Fitting a helical minibinder to a Streptomyces SH3b domain-containing protein

A surface that mixes charged groups, nonpolar side chains and exposed backbone poses an awkward chemical problem: a partner must cover the greasy parts without stranding the polar ones away from water. The target here, an SH3b domain-containing protein from Streptomyces, presented such a site, built mostly from loops.

Target sequence: MLFGGLVAIAPAASALPAACAKDDTFPIPLKETTTASVNLRKNPGTGSASLGLLAKGTKFSGRCLAAKGGTNWTYGKVLSGANKGRWGWVMWEYLRD

Starting minibinder, 88 residues: DEKKEKERDVRTNKSMLKQVKEEYEELYKGVLDKKIEELIKKLEEIIELLEEYVENGVPMKIFKEAVTNFQEIVTKILELMEEIKKNQ

Backbone model:
């Protein structure tokens, strides 16, 4: 096993950030699409560093919600476009199924 | 702001219900599962309850208990669908 001798494998559930409360974590990866050009952020909040810009129509797999500063944020994995494979927070308002 | 959070959860759970129904419909091609259909009806009833709770302003604790129940049922449906896939 690589965690004892192989490439590290991080379980998705145990890798969720502390901002993901159990009560706000989805039982299923939720398929969503961006409705505008939006930042993929390191933490919830507009003051958090951007990891990249997601074009409108980017596919996103949402895992949990958090509220910050009067707005809602979804943590998940980018499934398409230039940022494919990256994890981060996207403003919930700009995600739709 | 409690109302906004409740409305967020209602929309999110509606999206989960839509996704569960789509996955079941794909699996259903010639296999009807009465238990899964009963559970889907329960999810629909909980959505109606959550919408009522938003309008009536119930305490967040009561609202979140119903959200938790909804998501536990989603988990059960996923387990049943996985058993169906294993047996096909």
């Amino acid at each position: 096993m690589l965690f004892g001798g192989l490439v590290a494998i991080a379980p998705a559930a145990s890798a969720l950030p502390a901002a993901c409360a159990k009560d706000d974590t989805f039982p299923i990866p939720l398929k969503e699409t961006t409705t505008a050009s939006v930042n993929l952020r390191k933490n919830p909040g507009t003051g958090s560093a951007s990891l990249g810009l997601l074009a409108k129509g980017t596919k996103f797999s949402g895992r949990c919600l958090a509220a910050k500063g009067g707005t809602n944020w979804t943590y998940g994995k980018v499934l398409s476009g230039a940022n494919k494979g990256r994890w981060g927070w996207v403003m919930w308002e700009y995600l739709r199924d | 702001d409690e109302k906004k959070e409740k409305e967020r959860d209602v929309r999110t759970n509606k999206s989960m219900l839509k996704q569960v129904k789509e996955e079941y419909e794909e699996l259903y091609k010639g296999v009807l599962d009465k238990k899964i259909e009963e559970l889907i009806k329960k999810l629909e009833e909980i959505i109606e309850l959550l919408e009522e709770y938003v309008e009536n302003g119930v305490p967040m604790k009561i609202f979140k208990e119903a959200v938790t129940n909804f998501q536990e049922i989603v988990t059960k449906i996923l387990e049943l669908m996985e058993e169906i896939k294993k047996n096909q």

Every structure and every effect on binding described here was computed by a predictive model, and none was measured. The binder met the target through its first and third helices. A script chose the swaps, making each mutant from the working design, the best sequence up to that point.

The first mutant combined Asp1Val, Arg8Lys and Met16Arg. Asp1, at the binder's tip, had no lasting contact. On the first helix, Arg8 formed a salt bridge with target Asp24, hydrogen-bonded to Asn72 and lay against Leu65 and Trp92, while Met16 covered target Phe26, Pro27 and Leu30. The mutant scored far below the start and could not be placed reliably. Lysine lacks arginine's flat guanidinium group, and a charge at position 16 would face nonpolar surface, so either swap could have been responsible.

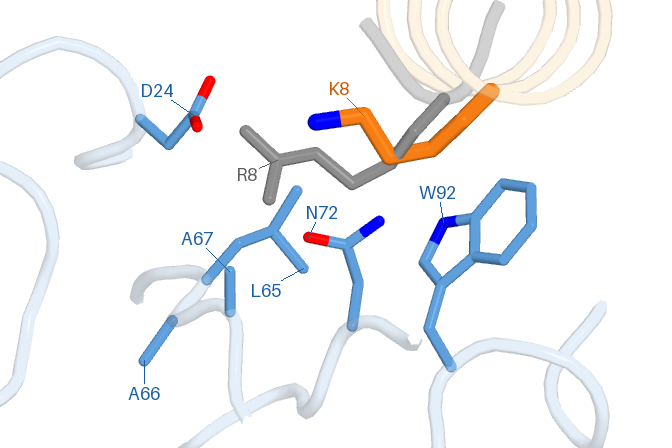
Arg8Lys near target Asp24, Leu65, Asn72 and Trp92, with the old side chain gray, the new one orange and target residues blue. Dashes in these pictures mark polar contacts in a single prediction; a bond that most other predictions lack is treated as absent in the text.

Ser15Asn, Met16Phe and Glu23Val all fell on the first helix. Ser15 had touched target Leu30 and hydrogen-bonded to Asp97, Met16 had occupied its nonpolar patch, and Glu23 had grazed target Ile28. The swaps were predicted to weaken binding. Asn15 bonded to the backbone of target Lys31 instead of to Asp97, Phe16 added target Ile28, and Val23 brushed target Leu6. The binder shifted and Arg8 lost its hydrogen bond, suggesting that the larger side chains fitted only at a cost elsewhere.

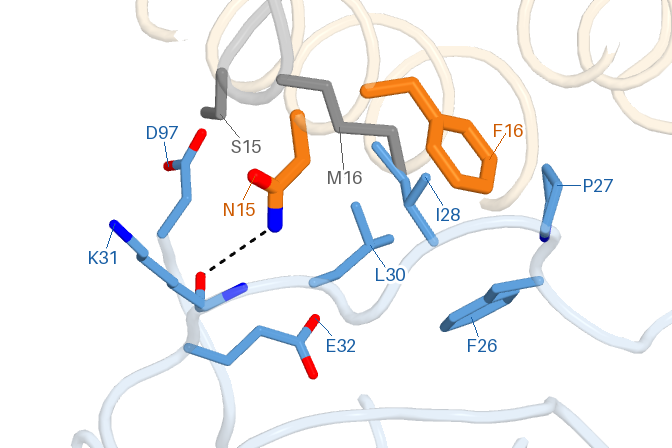
Met16Phe and Ser15Asn beside target Phe26, Pro27, Leu30, Lys31 and Asp97.

Met16Tyr was then paired with Gln19His. One turn beyond the methionine and its patch, Gln19 had rested on target Ile28, Leu30 and Lys31 and hydrogen-bonded to the backbone of Pro29 and Lys31. This pair scored far below the working design. No dependable arrangement emerged, perhaps because rigid rings could not follow the surface as the flexible originals had.

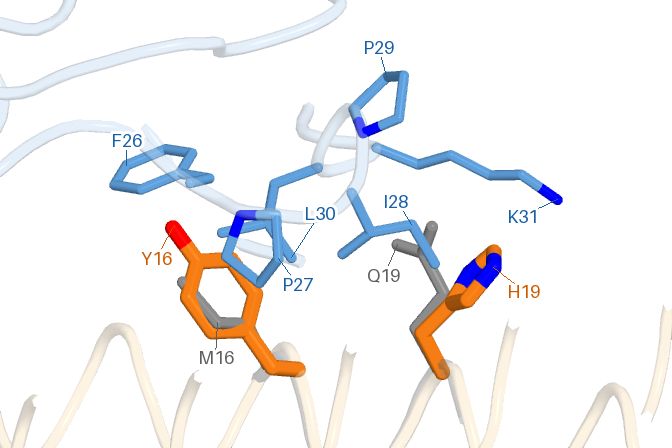
Met16Tyr and Gln19His, overlaid on the earlier pose along target Phe26 through Lys31.

Lys4Asn and Arg8Phe altered the start of the first helix, where Lys4 had bonded to the backbone of target Gly70 and Arg8 had paired with target Asp24. Binding was predicted to weaken greatly, and the binder's placement became uncertain. Phenylalanine offers a flat face but no charge or hydrogen bonds, and the shortened residue 4 may also have contributed.

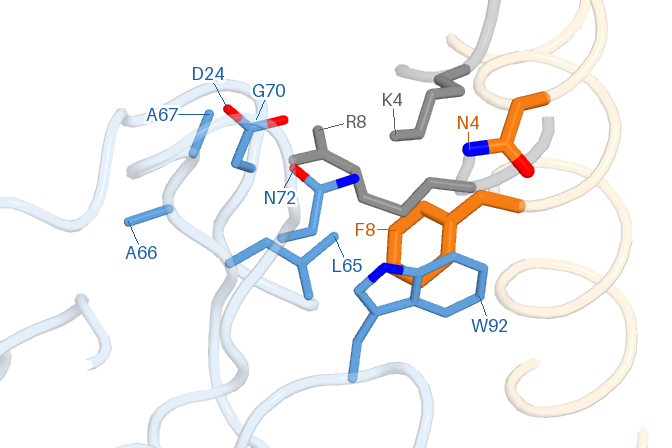
Arg8Phe and Lys4Asn with target Asp24, Leu65, Gly70, Asn72 and Trp92.

Ser15Asp and Gln19Val replaced the binder's hydrogen-bonding partners for target Asp97 and the nearby backbone. The result scored far below the working design. Asp15 sat close to target Glu32 and Asp97, which probably repelled it, while Val19 kept nonpolar contacts but could not bond to the backbone. A new salt bridge from binder Lys18 to target Asp97 evidently did not compensate.

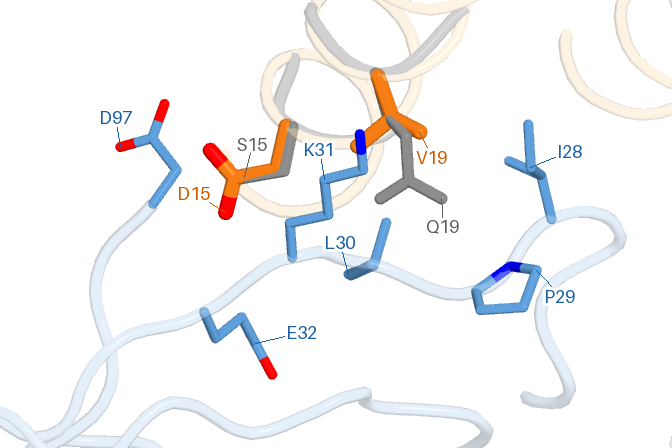
Gln19Val and Ser15Asp facing target Ile28 through Glu32 and Asp97.

Lys18Gln and Glu23Gln neutralized first-helix residues that had only skimmed target Asp97 and Ile28, respectively. The prediction was weaker binding. Gln18 made no lasting contact, Gln23 settled against target Ile28, and binder Glu22 paired with target Lys31. Farther away, Arg8 lost its salt bridge and binder Arg11 a backbone hydrogen bond, which may explain the decline.

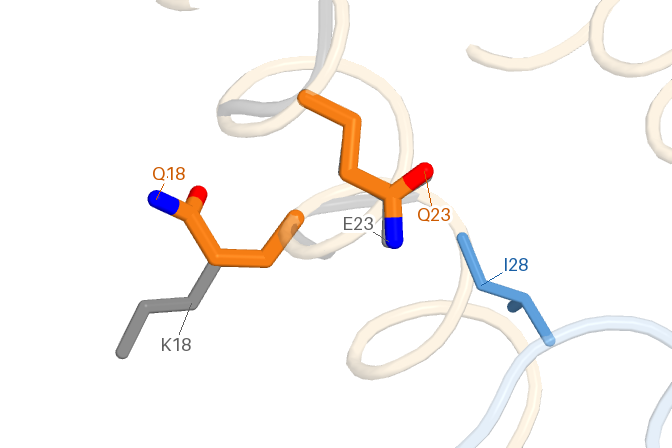
Glu23Gln and Lys18Gln shown with target Ile28.

Another mutant carried Lys4Gln, Thr12Tyr and Ser15Arg. Lys4 and Ser15 had bonded to target Gly70 and Asp97, and between them Thr12 had nestled against target Phe26 and Leu65. It scored far below the working design. Tyr12 reached additionally to target Leu30 and Trp92, and Arg15 paired with target Glu32, but Gln4 lost contact and binder Arg11 gave up its bonds to the backbone of target Trp92 and Leu95. The added bulk may have disturbed the seating of the helix.

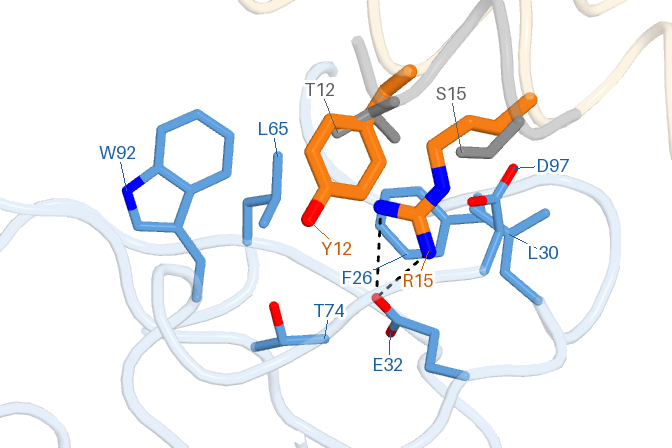
Thr12Tyr and Ser15Arg among target Phe26, Leu30, Glu32, Leu65, Trp92 and Asp97.

On the third helix came Met60Leu and Gln71Leu. Met60 had made no persistent contact, whereas Gln71 had leaned on target Pro27. These swaps were predicted to strengthen binding, and both entered the working design. Leu60 still lacked a steady partner, but Leu71 touched target Asp23 and Pro27, and binder Leu78 also reached that proline. Leucine plausibly suited the nonpolar ring better than an amide did, although neither swap was tested alone.

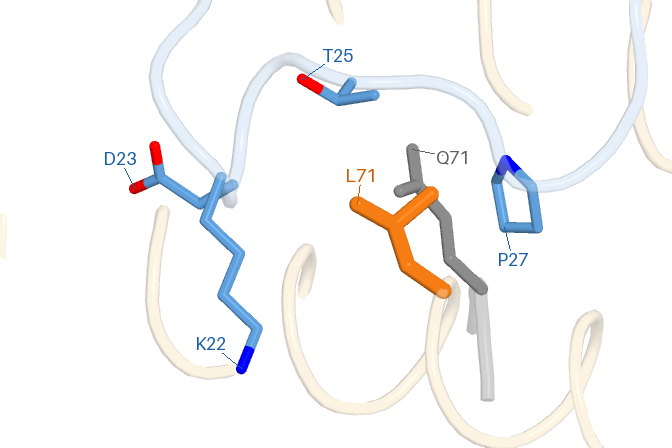
Gln71Leu beside target Lys22, Asp23, Thr25 and Pro27.

Asp1Asn, Arg8Ala and Gln19Asp changed the binder's free tip, its partner for target Asp24, and its link to the backbone of target Pro29 and Lys31. The mutant scored far below the new working design. Asn1 grazed target Gly70, Ala8 retained only contact with target Asn72 and Trp92, and Asp19 scarcely reached the target. The lost salt bridge and hydrogen bonds probably outweighed a new pairing of binder Lys4 with target Glu93.

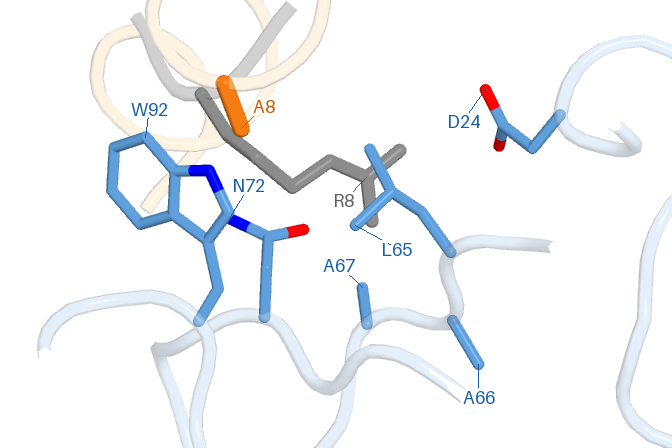
Arg8Ala opposite target Asp24, Leu65, Asn72 and Trp92.

Asp1Asn recurred with Tyr53Leu on the second helix and Thr75Ile on the third. Of the old residues, only Thr75 had a target contact, a faint one with Pro27. This mutant scored about level with the working design and was not kept. Ile75 now rested on the proline and Asn1 brushed target Gly70, without evident net benefit.

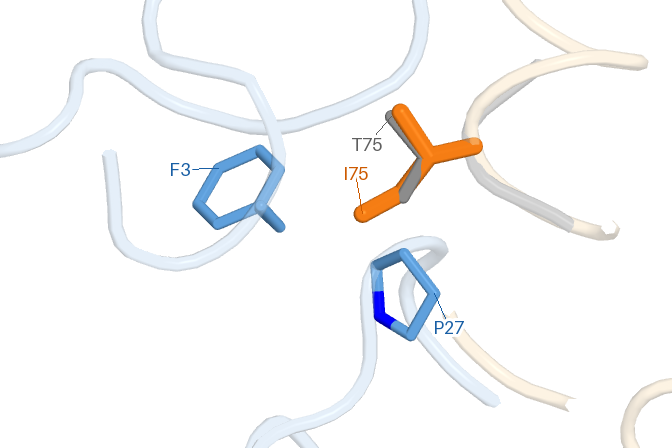
Thr75Ile near target Phe3 and Pro27.

Glu7Lys, Leu32Thr and Glu65Phe lay in the first helix, a loop and the third helix, respectively, at positions without steady target contact. The mutant scored far above the working design and replaced it. None of the new side chains engaged the target steadily either, but the binder shifted. Its Lys4 bonded to the backbone of target Gly70, its Gln19 regained target Leu30, and its Glu22 paired with target Lys31. Meanwhile Arg8 lost its bond to target Asn72, and binder Lys64 its salt bridge to target Asp24. Removing two glutamates may have eased the approach to an acidic site, but the contacts did not establish a cause.

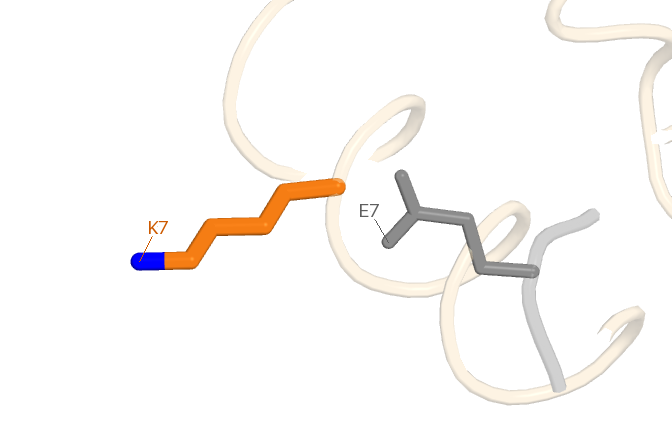
Glu7Lys, with no target residue close enough to be drawn.

Arg11Val, Ser15Asp and Lys64Ile followed. Arg11 had lain against target Trp92 and Arg96 and bonded to the backbone of Trp92 and Leu95, and Ser15 had bonded to target Asp97. Lys64, on the third helix, had touched target Pro27 and bonded to the backbone of Lys22 and Thr25. A large weakening of binding was predicted, with no trustworthy placement. Valine and isoleucine side chains cannot donate hydrogen bonds, and Asp15 may again have met repulsion.

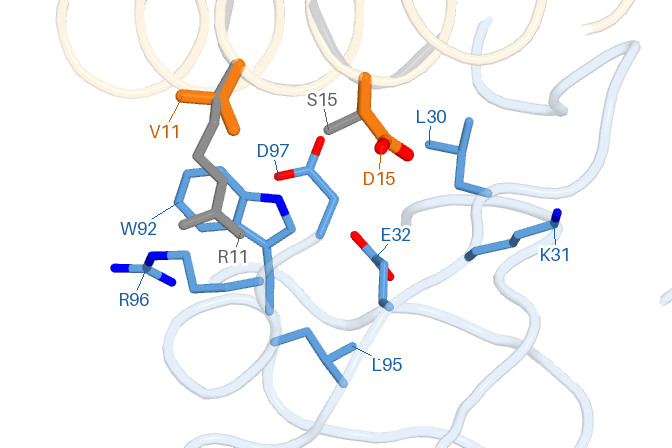
Arg11Val and Ser15Asp, overlaid on the earlier pose near target Glu32, Trp92, Leu95, Arg96 and Asp97.

Ile40Leu, on the second helix, came with Thr75Ile. Neither old residue was in regular contact with the target, and the mutant scored below the working design. The replacements also stayed clear. Binder Gln19 gained a bond to the backbone of target Pro29 while binder Glu22 lost its salt bridge, changes too indirect to give a firm explanation.

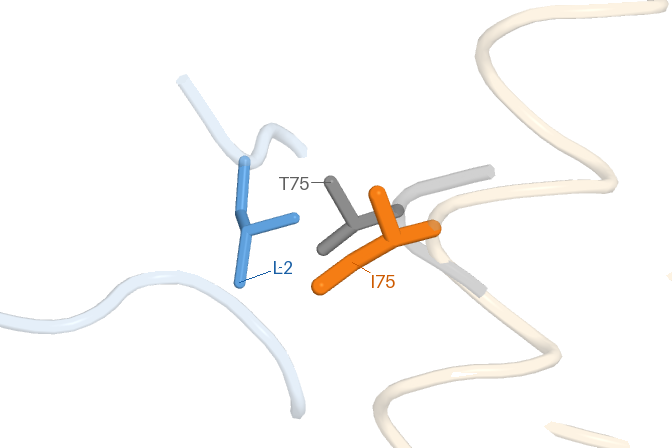
Thr75Ile shown with target Leu2.

Glu23Phe and Lys64Arg replaced a glutamate that skimmed target Leu6, Val7 and Ala8 and the lysine that bonded to target Lys22 and Thr25. Predicted binding was essentially unchanged, and the swaps were not retained. Phe23 merely grazed target Ile28, Arg64 preserved the backbone bonds while adding contact with target Asp23, and Arg8 recovered its bond to target Asn72. Arginine seemed able to do the lysine's job.

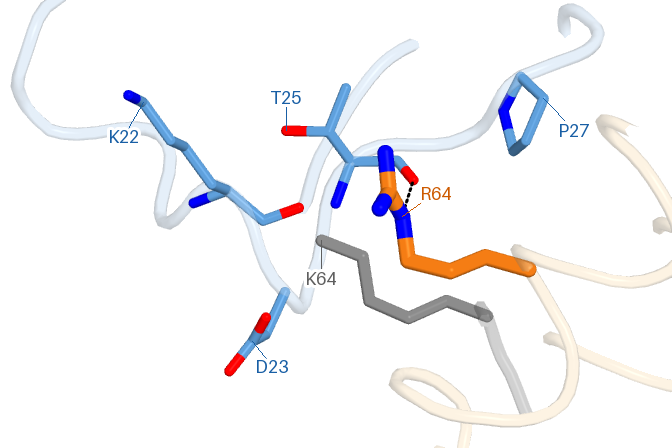
Lys64Arg against target Lys22, Asp23, Thr25 and Pro27.

Arg11Val, Lys61Ala and Lys64Leu exchanged basic residues for nonpolar ones. Arg11 and Lys64 had bonded to target backbone, and Lys61, on the third helix, had touched target Asp23. The mutant scored far below the working design and found no convincing position. Lost hydrogen bonds and reduced positive charge were both plausible causes.

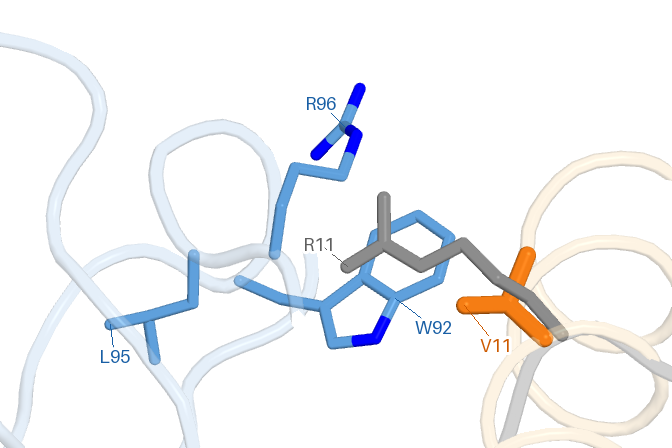
Arg11Val, overlaid on the earlier pose beside target Trp92, Leu95 and Arg96.

Met16Arg was combined with Glu26Asp and Lys64Arg. Met16 had covered target Pro27, Ile28 and Leu30, Glu26 on the same helix had brushed target Gly5 and Leu6, and Lys64 had held its backbone bonds. Binding was predicted to weaken sharply, and the complex could not be modelled with confidence. Since Lys64Arg had been tolerated earlier, suspicion fell mainly on the charge at position 16, though that swap was never isolated.

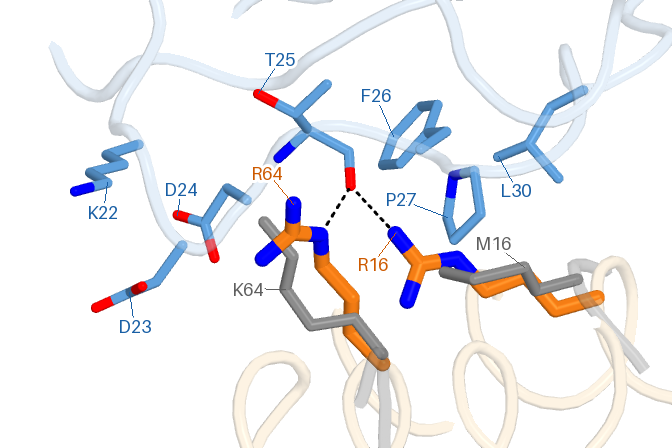
Met16Arg and Lys64Arg with target Lys22 through Pro27 and Leu30.

The best design therefore carried Glu7Lys, Leu32Thr, Met60Leu, Glu65Phe and Gln71Leu. It scored far above the start, with a confidently predicted interface.

Final sequence: DEKKEKKRDVRTNKSMLKQVKEEYEELYKGVTDKKIEELIKKLEEIIELLEEYVENGVPLKIFKFAVTNFLEIVTKILELMEEIKKNQ

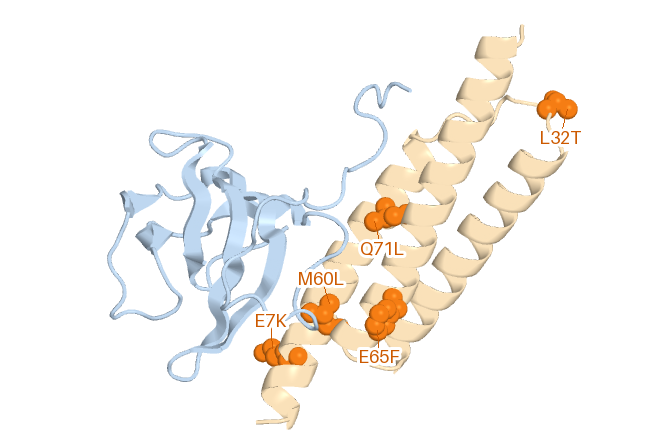
The final complex, with the target pale blue, the binder pale orange and side chains that differ from the start as orange spheres.

Because the swaps came in groups, the preferences at single positions remained inferences. On the binder's first helix, the predictions favored Arg8 to span target Asp24 and Trp92, Arg11 to bond to target backbone, compact Thr12 and Ser15, flexible nonpolar Met16 over target Pro27 and Leu30, and Gln19 along target Ile28 to Lys31. Binder Lys4 and Glu22 added polar contacts at either end. On the third helix, they favored lysine or arginine at 64 and leucine at 71 against target Pro27, and a less acidic binder overall may have helped. They argued against replacing Arg8 or Gln19, putting an acid at 15 or a positive charge at 16, crowding positions 12, 15 and 16, and stripping hydrogen-bond donors from positions 11 and 64.